Client: The target is dihydroneopterin aldolase from Alteromonadaceae.

Target sequence: MDKIHIEGLQLFAVIGVYDWERLSPQKLIVDVVLHISLEQAAMTDSLEDTVDYAQVAGDLETLTNTCQPKLLEHLAGKMCQLILENYPVQTVEIKLSKPDILAKANNVAVQMVRSKLATEK

Starting nanobody, numbered sequentially: QVQLQESGGGLVQAGGSLRLSCAVSGIIFSKYHLYWYRQAPGKQRELVAIIFPTGSTLYADSAKGRFTISRDNTKNTVYLQMDNLKPEDTAVYYCNAKRYGDQYWGQGTQVTVSS

The predicted pose of the binder on its target:
Amino acid sequence: MDKIHIEGLQLFAVIGVYDWERLSPQKLIVDVVLHISLEQAAMTDSLEDTVDYAQVAGDLETLTNTCQPKLLEHLAGKMCQLILENYPVQTVEIKLSKPDILAKANNVAVQMVRSKLATEK
Amino acid sequence: QVQLQESGGGLVQAGGSLRLSCAVSGIIFSKYHLYWYRQAPGKQRELVAIIFPTGSTLYADSAKGRFTISRDNTKNTVYLQMDNLKPEDTAVYYCNAKRYGDQYWGQGTQVTVSS
Repeated sequence: MDKIHIEGLQLFAVIGVYDWERLSPQKLIVDVVLHISLEQAAMTDSLEDTVDYAQVAGDLETLTNTCQPKLLEHLAGKMCQLILENYPVQTVEIKLSKPDILAKANNVAVQMVRSKLATEK
Repeated sequence: QVQLQESGGGLVQAGGSLRLSCAVSGIIFSKYHLYWYRQAPGKQRELVAIIFPTGSTLYADSAKGRFTISRDNTKNTVYLQMDNLKPEDTAVYYCNAKRYGDQYWGQGTQVTVSS
């Protein structure tokens, strides 16, 4: 399955469980992998045959600005759901990073993989 | 030719309600992300709400709990129901339709909330 990558998308969110985390936004880094065939777009050179990754990035920014989750897992789950519900991708991978949360670590991240359910009915 | 026409603006007292409509022609309406933006005098245009082709919605913090975006794909119209209006909501409200490189704006409708 072909893939579209959005790497290093910088977002800001109020996120976490501690009081100081609830007072102001923290930097998040999002890496997205969209699983979708690129065969048609490669043949047609048509925007109609691919996913608008700029729109995806904007949607993730809007989602992040409209909620104040406690957990990275919760926000990452909402990002996956938004993408699967609104875009014609079979599988989405989200790595959601809090690069500044641990002074002695370069990064803390969660990574999720979610797929559309097979046709049910 | 693509046309977006807002309506439903006007003068309302604080605590009141208004419903904005935006009639859209010249595109395959059901495939577009639809937005409401607003711009107060001397300020930058800001997002109010998005409704996706699927019907999913997202709201700016200033709108949550008070405003509701909806769409009717049979009438090619997007709506913004605005409840419990405050003077801070005074602005020109714009509808916007976006898909890939295509982006279209309406002319705007004035909403004025008196104290």

Consultant: However plausible they seem, the structures and binding effects here are all computed, not measured.

Client: What do p.His33Arg and p.Tyr100His together do to the strength of the complex?

Consultant: They are predicted to strengthen it, so this variant becomes the template for further changes. In CDR1, His33 hydrogen-bonds to the target's Asp59 and Tyr87. Positively charged Arg33 makes a salt bridge with Asp59, keeps the Tyr87 bond and adds one to Gln55. In CDR3, Tyr100 bonds to the backbone of the target's Leu47, Thr50, Val51 and Asp52, whereas the smaller His100 bonds to Asp52 and Gln55 and still rests against Leu47. Either change could be responsible.

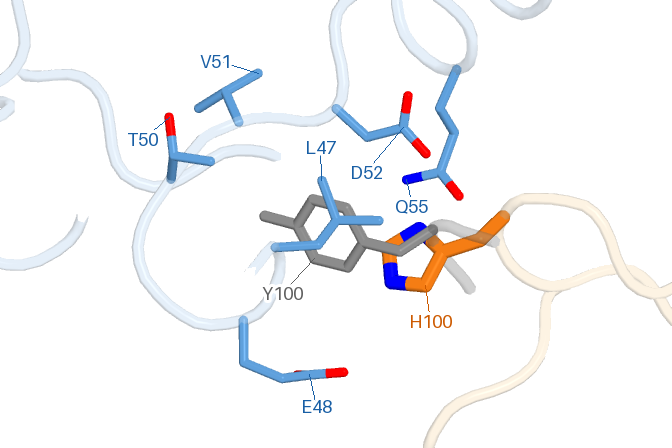
The p.Tyr100His change, old side chain gray and new orange, with target residues including Leu47, Asp52 and Gln55 in blue. The close-ups each come from a single predicted structure, whose polar contacts are dashed; a bond that most other predictions lack is treated as absent in the text.

Client: Does the variant with p.Ile50Gly, p.Thr54Asn, p.Ser56Thr and p.Arg99Met lose affinity for the target?

Consultant: Yes, predicted affinity is lost. In the template's CDR2, Ile50 lies against the target's Thr62, Thr54 bonds to its Asn86, and Ser56 to its Glu85 and Asn86. Arg99 in CDR3 pairs with target Glu48. Glycine removes a packing side chain and methionine a charge, but without a reliable model of the complex, the cause stays open.

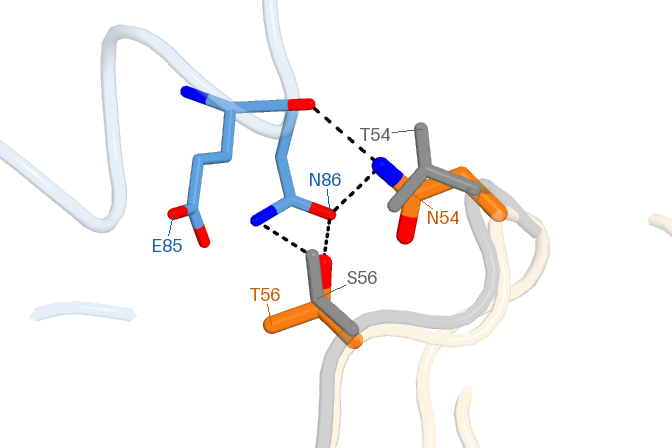
The p.Thr54Asn and p.Ser56Thr changes beside target Glu85 and Asn86.

Client: Up, down, or flat: how does p.Phe52Trp affect binding?

Consultant: Flat, by prediction, so the template stands. Phe52 in CDR2 sits against the target's Asp59 and Asn86. Tryptophan, larger and carrying a ring NH, also reaches Leu82 and hydrogen-bonds to Asp59. However, the binder's Arg33 loses its bonds to target Gln55 and Tyr87, which may cancel the benefit.

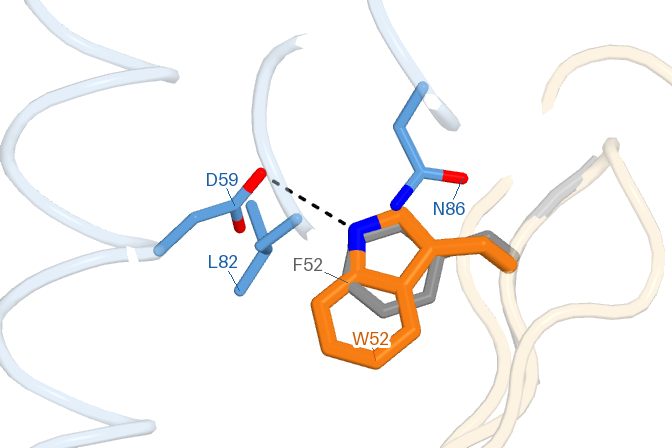
The p.Phe52Trp change with target Asp59, Leu82 and Asn86.

Client: What does p.Thr54Ala do to the strength of the complex?

Consultant: Nothing notable in the predictions, and threonine stays. Alanine gives up the hydrogen bond to target Asn86 and only grazes that residue and Glu85, suggesting the bond is dispensable in this template.

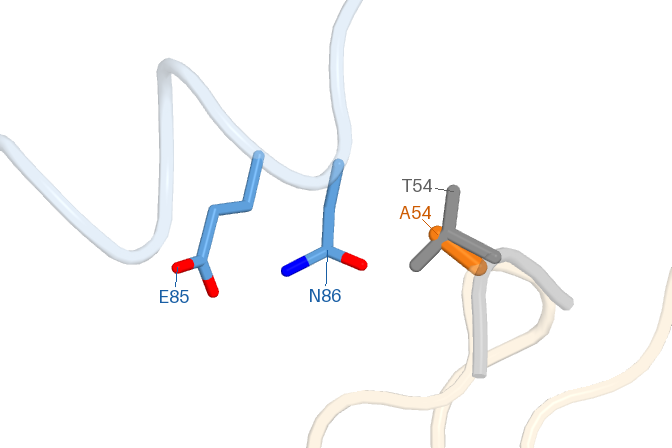
The p.Thr54Ala change near target Glu85 and Asn86.

Client: Does combining p.Arg33His, p.Phe52His, p.Arg99Tyr and p.His100Val cost affinity?

Consultant: Yes, a large loss is predicted. Both arginines that form salt bridges, to target Asp59 and Glu48, are gone. The binder's Phe52 gives way to a smaller, more polar ring, and valine's side chain cannot hydrogen-bond as His100 can. Any of these could matter, and the new contacts are too uncertain to read.

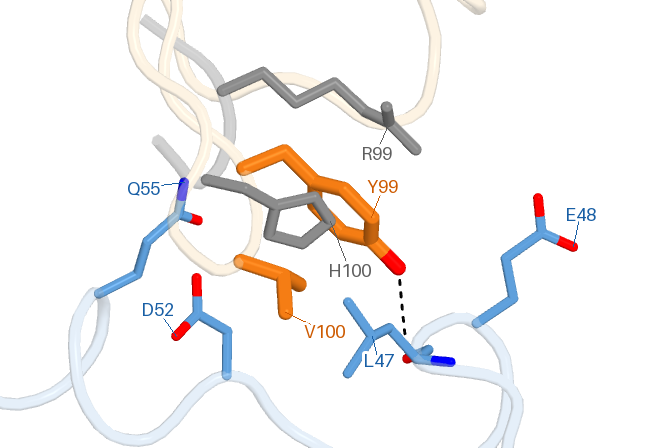
The p.His100Val and p.Arg99Tyr changes with target Leu47, Glu48, Asp52 and Gln55.

Client: Is binding up, down, or flat with p.Thr54Ile and p.Leu58Arg?

Consultant: Far down, as computed. Isoleucine cannot make threonine's bond to target Asn86, and arginine puts a charge where Leu58 in CDR2 meets the target's nonpolar Leu63. That mismatch is only an inference, since the variant has no dependable placement.

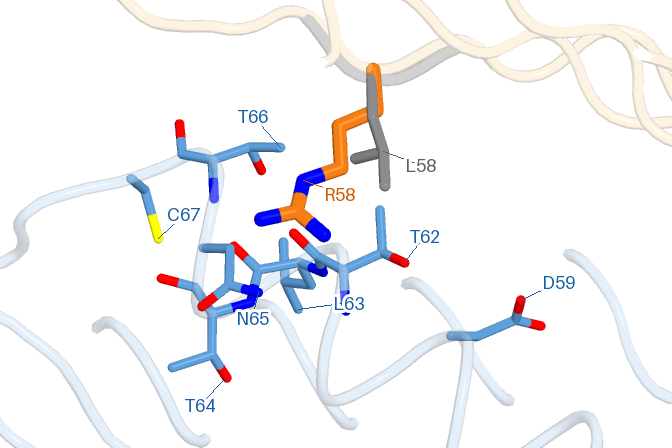
The p.Leu58Arg change, overlaid on the template's pose, near target Thr62, Leu63 and Thr66.

Client: What does p.Leu58Ala alone do to the complex?

Consultant: It is predicted to weaken it greatly. No trustworthy bound arrangement emerges, but alanine is probably too short to replace leucine against target Leu63. As a lone change, it singles out the binder's Leu58 as important.

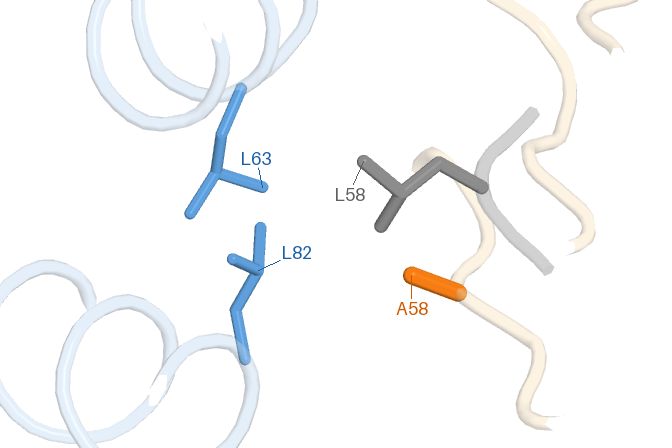
The p.Leu58Ala change with target Leu63 and Leu82.

Client: Does the p.Arg99His variant lose affinity?

Consultant: No, it gains predicted affinity and becomes the template. The salt bridge to target Glu48 turns into a hydrogen bond, and the binder's His100 now bonds to Glu48 too. Perhaps the shorter side chain lets both histidines share that carboxylate.

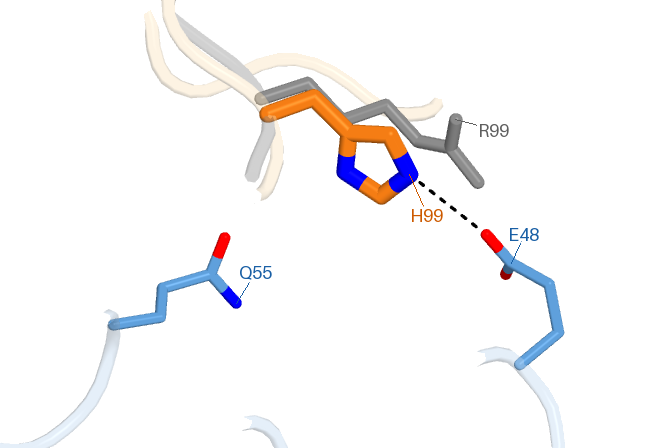
The p.Arg99His change with target Glu48 and Gln55.

Client: Up, down, or flat for p.Arg33Lys, p.Phe52Trp, p.Thr54Ser and p.Lys98Gln together?

Consultant: Up, in the predictions, and all four carry forward. Lys33 keeps the salt bridge to target Asp59 but drops arginine's contacts with Gln55 and Tyr87. Trp52 adds a hydrogen bond to the same aspartate, and Ser54 preserves the bond to target Asn86. Binder position 98 makes no lasting contact either way, while Leu58 gains packing against target Thr62. Tryptophan alone was neutral earlier, so it may suit lysine better as a neighbour, though this variant cannot establish that.

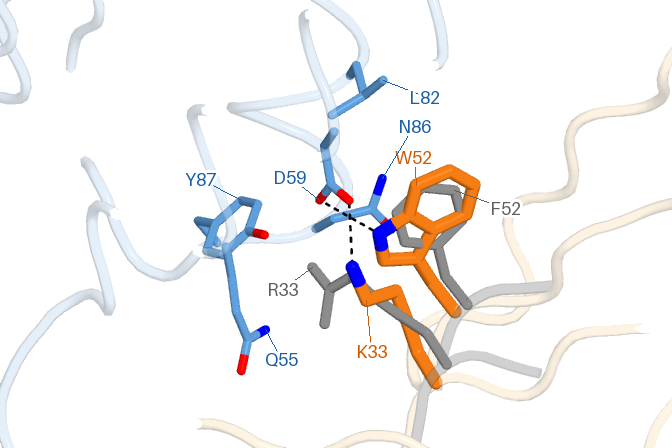
The p.Phe52Trp and p.Arg33Lys changes with target Gln55, Asp59, Leu82, Asn86 and Tyr87.

Client: What do p.Trp52Leu and p.His99Ser do to the strength of the complex?

Consultant: They weaken it sharply in the model, leaving its geometry uncertain. Leucine lacks the broad ring that covers target Asp59, Leu82 and Asn86, as well as the NH that bonds to Asp59. Serine may be too short to reach target Glu48 as histidine does.

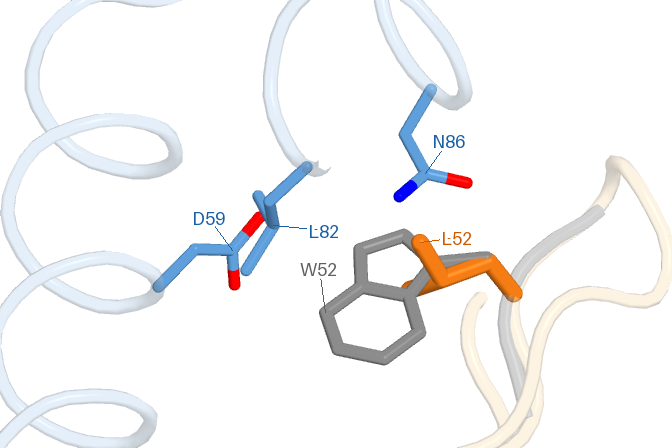
The p.Trp52Leu change, overlaid on the template's pose, with target Asp59, Leu82 and Asn86.

Client: Does p.Trp52Arg lose affinity?

Consultant: Yes, predicted affinity falls steeply. Arginine could in principle pair with target Asp59, but no credible structure supports that. The site seems to prefer an aromatic face against the target's Leu82 and Asn86, and the binder's Lys33 already supplies a positive charge.

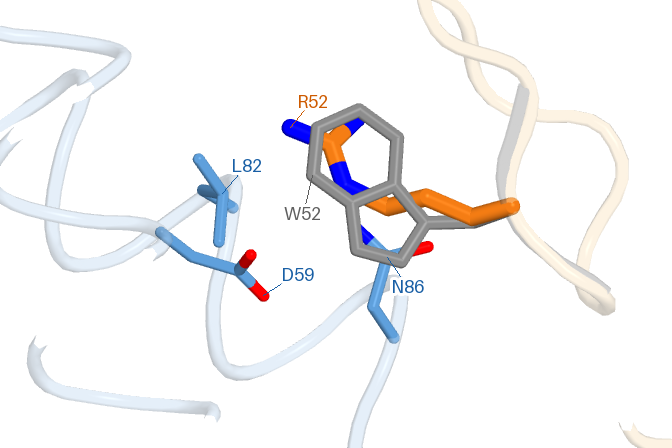
The p.Trp52Arg change, overlaid on the template's pose, with target Asp59, Leu82 and Asn86.

Client: Up, down, or flat with p.Ser54Asn and p.Leu58Ser?

Consultant: Far down, by prediction, with the new contacts unresolved. Asparagine might still bond to target Asn86, but a small polar serine is a poor substitute for leucine against target Thr62 and Leu63. The alanine result makes binder position 58 the likelier cause.

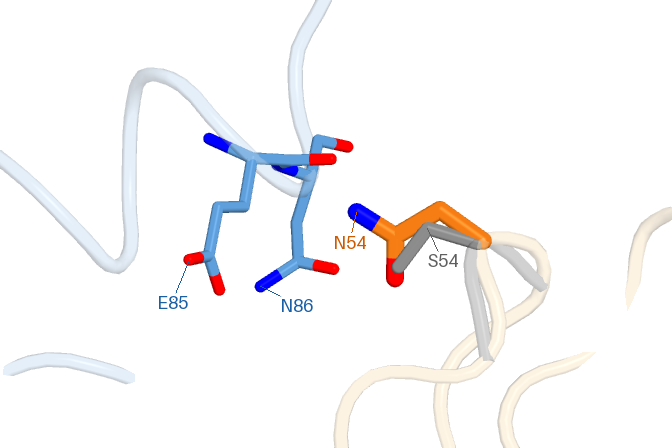
The p.Ser54Asn change, overlaid on the template's pose, beside target Glu85 and Asn86.

Client: What do p.Lys33Trp, p.Ser56Asn, p.Leu58Arg and p.Tyr59Phe do to the complex?

Consultant: They are expected to weaken it severely. The salt bridge to target Asp59 becomes impossible, and a charge again replaces the binder's Leu58. Ser56, which bonds to target Glu85 and Asn86, changes too, as does Tyr59, which skims target Thr66. The variant cannot be placed reliably, and the effects cannot be separated.

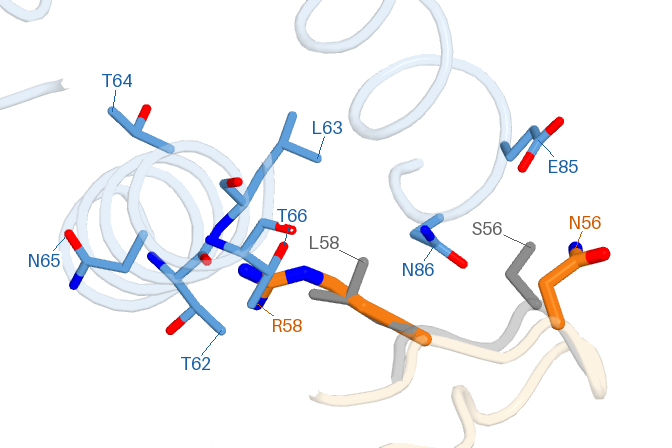
The p.Leu58Arg and p.Ser56Asn changes, overlaid on the template's pose, near target Thr62, Leu63, Glu85 and Asn86.

Client: Does the variant with p.Ile50Val, p.Gly101Ser and p.Gln103Asn lose affinity?

Consultant: No, it gains computed affinity and is the new template. Val50, like isoleucine, only brushes target Thr62, and CDR3 positions 101 and 103 have no stable target contact before or after. A hydrogen bond appears between the binder's framework Asp61 and target Gln68. The effect may be indirect, as the changed residues' own contacts do not explain it.

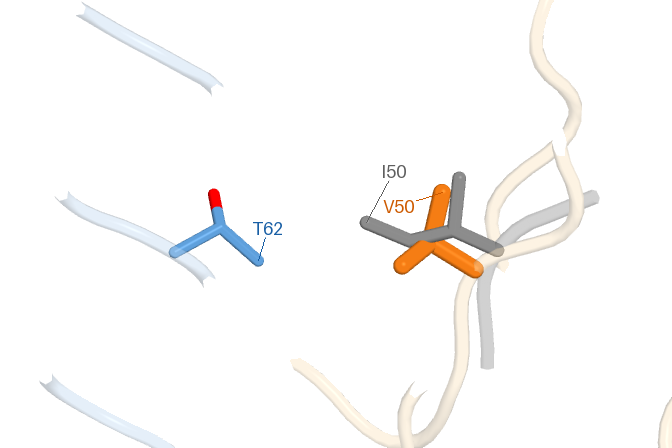
The p.Ile50Val change beside target Thr62.

Client: Up, down, or flat for p.Ser54Leu, p.Leu58Phe and p.Tyr59His?

Consultant: Far down in the predictions, with no clear binding arrangement. Leucine removes the hydroxyl that bonds to target Asn86, and rigid phenylalanine may fit poorly where Leu58 meets target Thr62 and Leu63. The binder's Tyr59 has only marginal contact, but its replacement could contribute too.

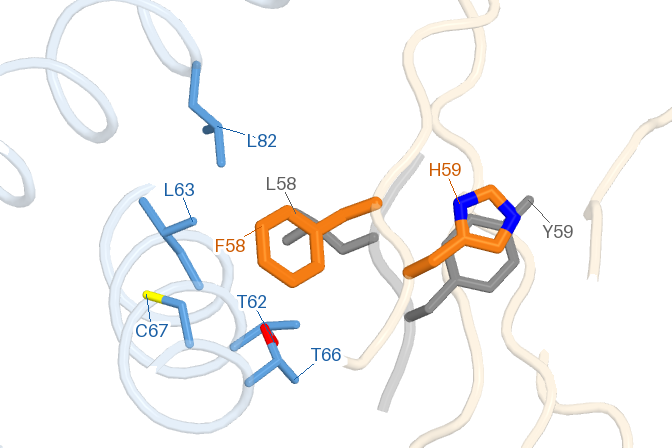
The p.Leu58Phe and p.Tyr59His changes near target Thr62, Leu63 and Thr66.

Client: What do p.Ser54Gly and p.Leu58Met do to the strength of the complex?

Consultant: They weaken the modelled complex greatly. Gly54 loses the bond to target Asn86, although the binder's Ser56 picks one up. Met58 still lies against target Thr62 and Leu63 and extends to Thr66, while the binder's Asp61 loses its bond to target Gln68. Touching more residues need not mean fitting better.

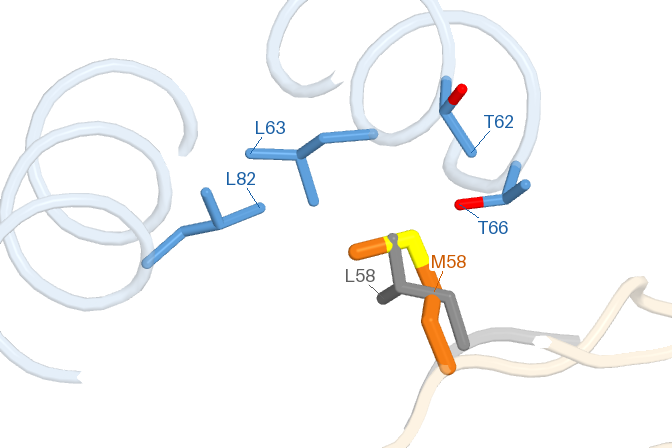
The p.Leu58Met change with target Thr62, Leu63, Thr66 and Leu82.

Client: Does pairing p.Ser54Asn with p.Ser56Phe cost affinity?

Consultant: Yes, predicted affinity drops. Asn54 keeps the bond to target Asn86 and adds one to the backbone of Glu85. Phe56 trades serine's hydrogen bond to target Glu85 for packing against Leu82, Glu85 and Asn86. Covering polar groups with a nonpolar ring may be costly, though neither change is isolated.

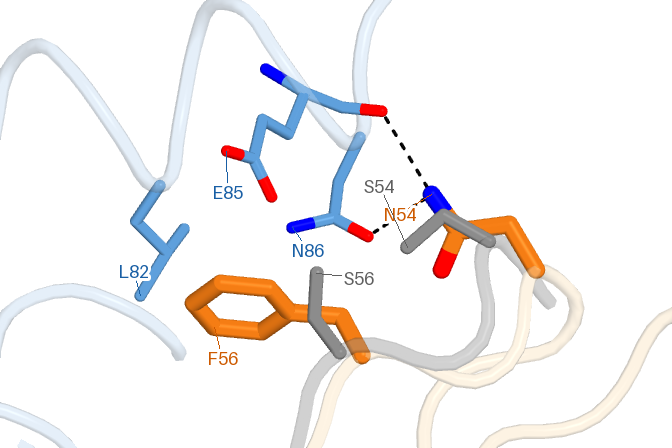
The p.Ser56Phe and p.Ser54Asn changes with target Leu82, Glu85 and Asn86.

Client: Up, down, or flat for p.Ser54Gly alone?

Consultant: Down, as computed. Its bond to target Asn86 disappears, while the binder's Ser56 gains one. Alanine lost that bond harmlessly in an earlier template, so glycine's flexibility may be the trouble. The drop is smaller than with p.Leu58Met included, which suggests methionine does harm of its own.

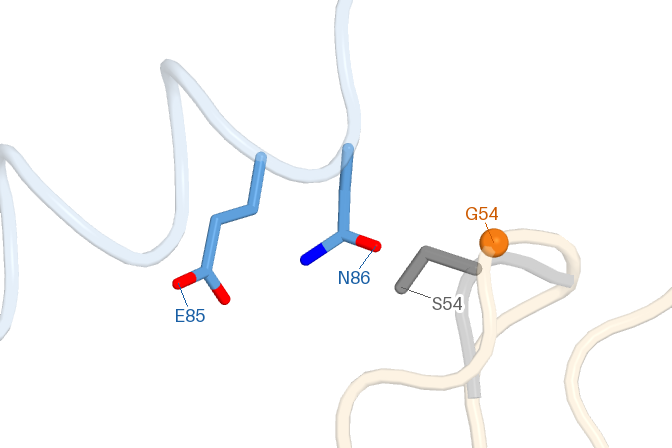
The p.Ser54Gly change beside target Glu85 and Asn86.

Client: What do p.Ser54His and p.Tyr59Thr do to the complex?

Consultant: They are predicted to weaken it greatly. His54 leans on target Asn86 without serine's hydrogen bond, though Ser56 gains one there. Thr59, like tyrosine, hardly reaches target Thr66, and the binder's Asp61 loses its bond to target Gln68. Extra bulk at 54 or a shift around 59 could be responsible.

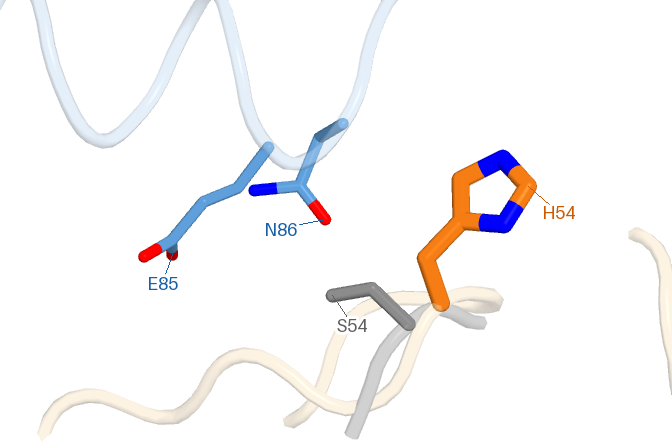
The p.Ser54His change beside target Glu85 and Asn86.

Client: Which design comes out best overall?

Consultant: The one carrying p.His33Lys, p.Ile50Val, p.Phe52Trp, p.Thr54Ser, p.Lys98Gln, p.Arg99His, p.Tyr100His, p.Gly101Ser and p.Gln103Asn. It is predicted to bind far better than the starting nanobody, with a confidently modelled interface.

Its sequence: QVQLQESGGGLVQAGGSLRLSCAVSGIIFSKYKLYWYRQAPGKQRELVAVIWPSGSTLYADSAKGRFTISRDNTKNTVYLQMDNLKPEDTAVYYCNAQHHSDNYWGQGTQVTVSS

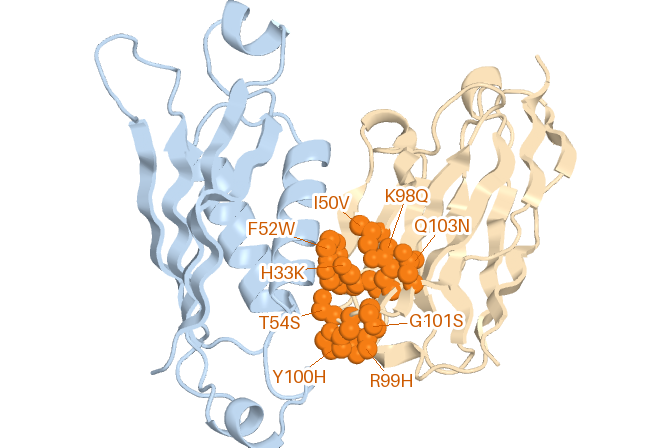
The whole final complex, target pale blue and binder pale orange, with side chains that differ from the start as orange spheres.

Client: What does this target want from a binder?

Consultant: Along the target's helices, the predictions favor leucine at binder position 58 against Thr62 and Leu63, an aromatic ring at 52 over Asp59, Leu82 and Asn86, and lysine or arginine at 33 to pair with Asp59. They favor small side chains such as serine at 54 and 56, beside target Asn86 and Glu85. Histidines at 99 and 100 suit the target's acidic loop at Glu48 and Asp52, while framework Asp61 and Lys64 bond to target Gln68 and the Thr66 backbone, respectively.

The predictions argue most directly against alanine at 58, arginine at 52 and glycine at 54. Every other replacement of Leu58, and bulky residues at 54 or 56, also fare poorly, although those appear only alongside other changes.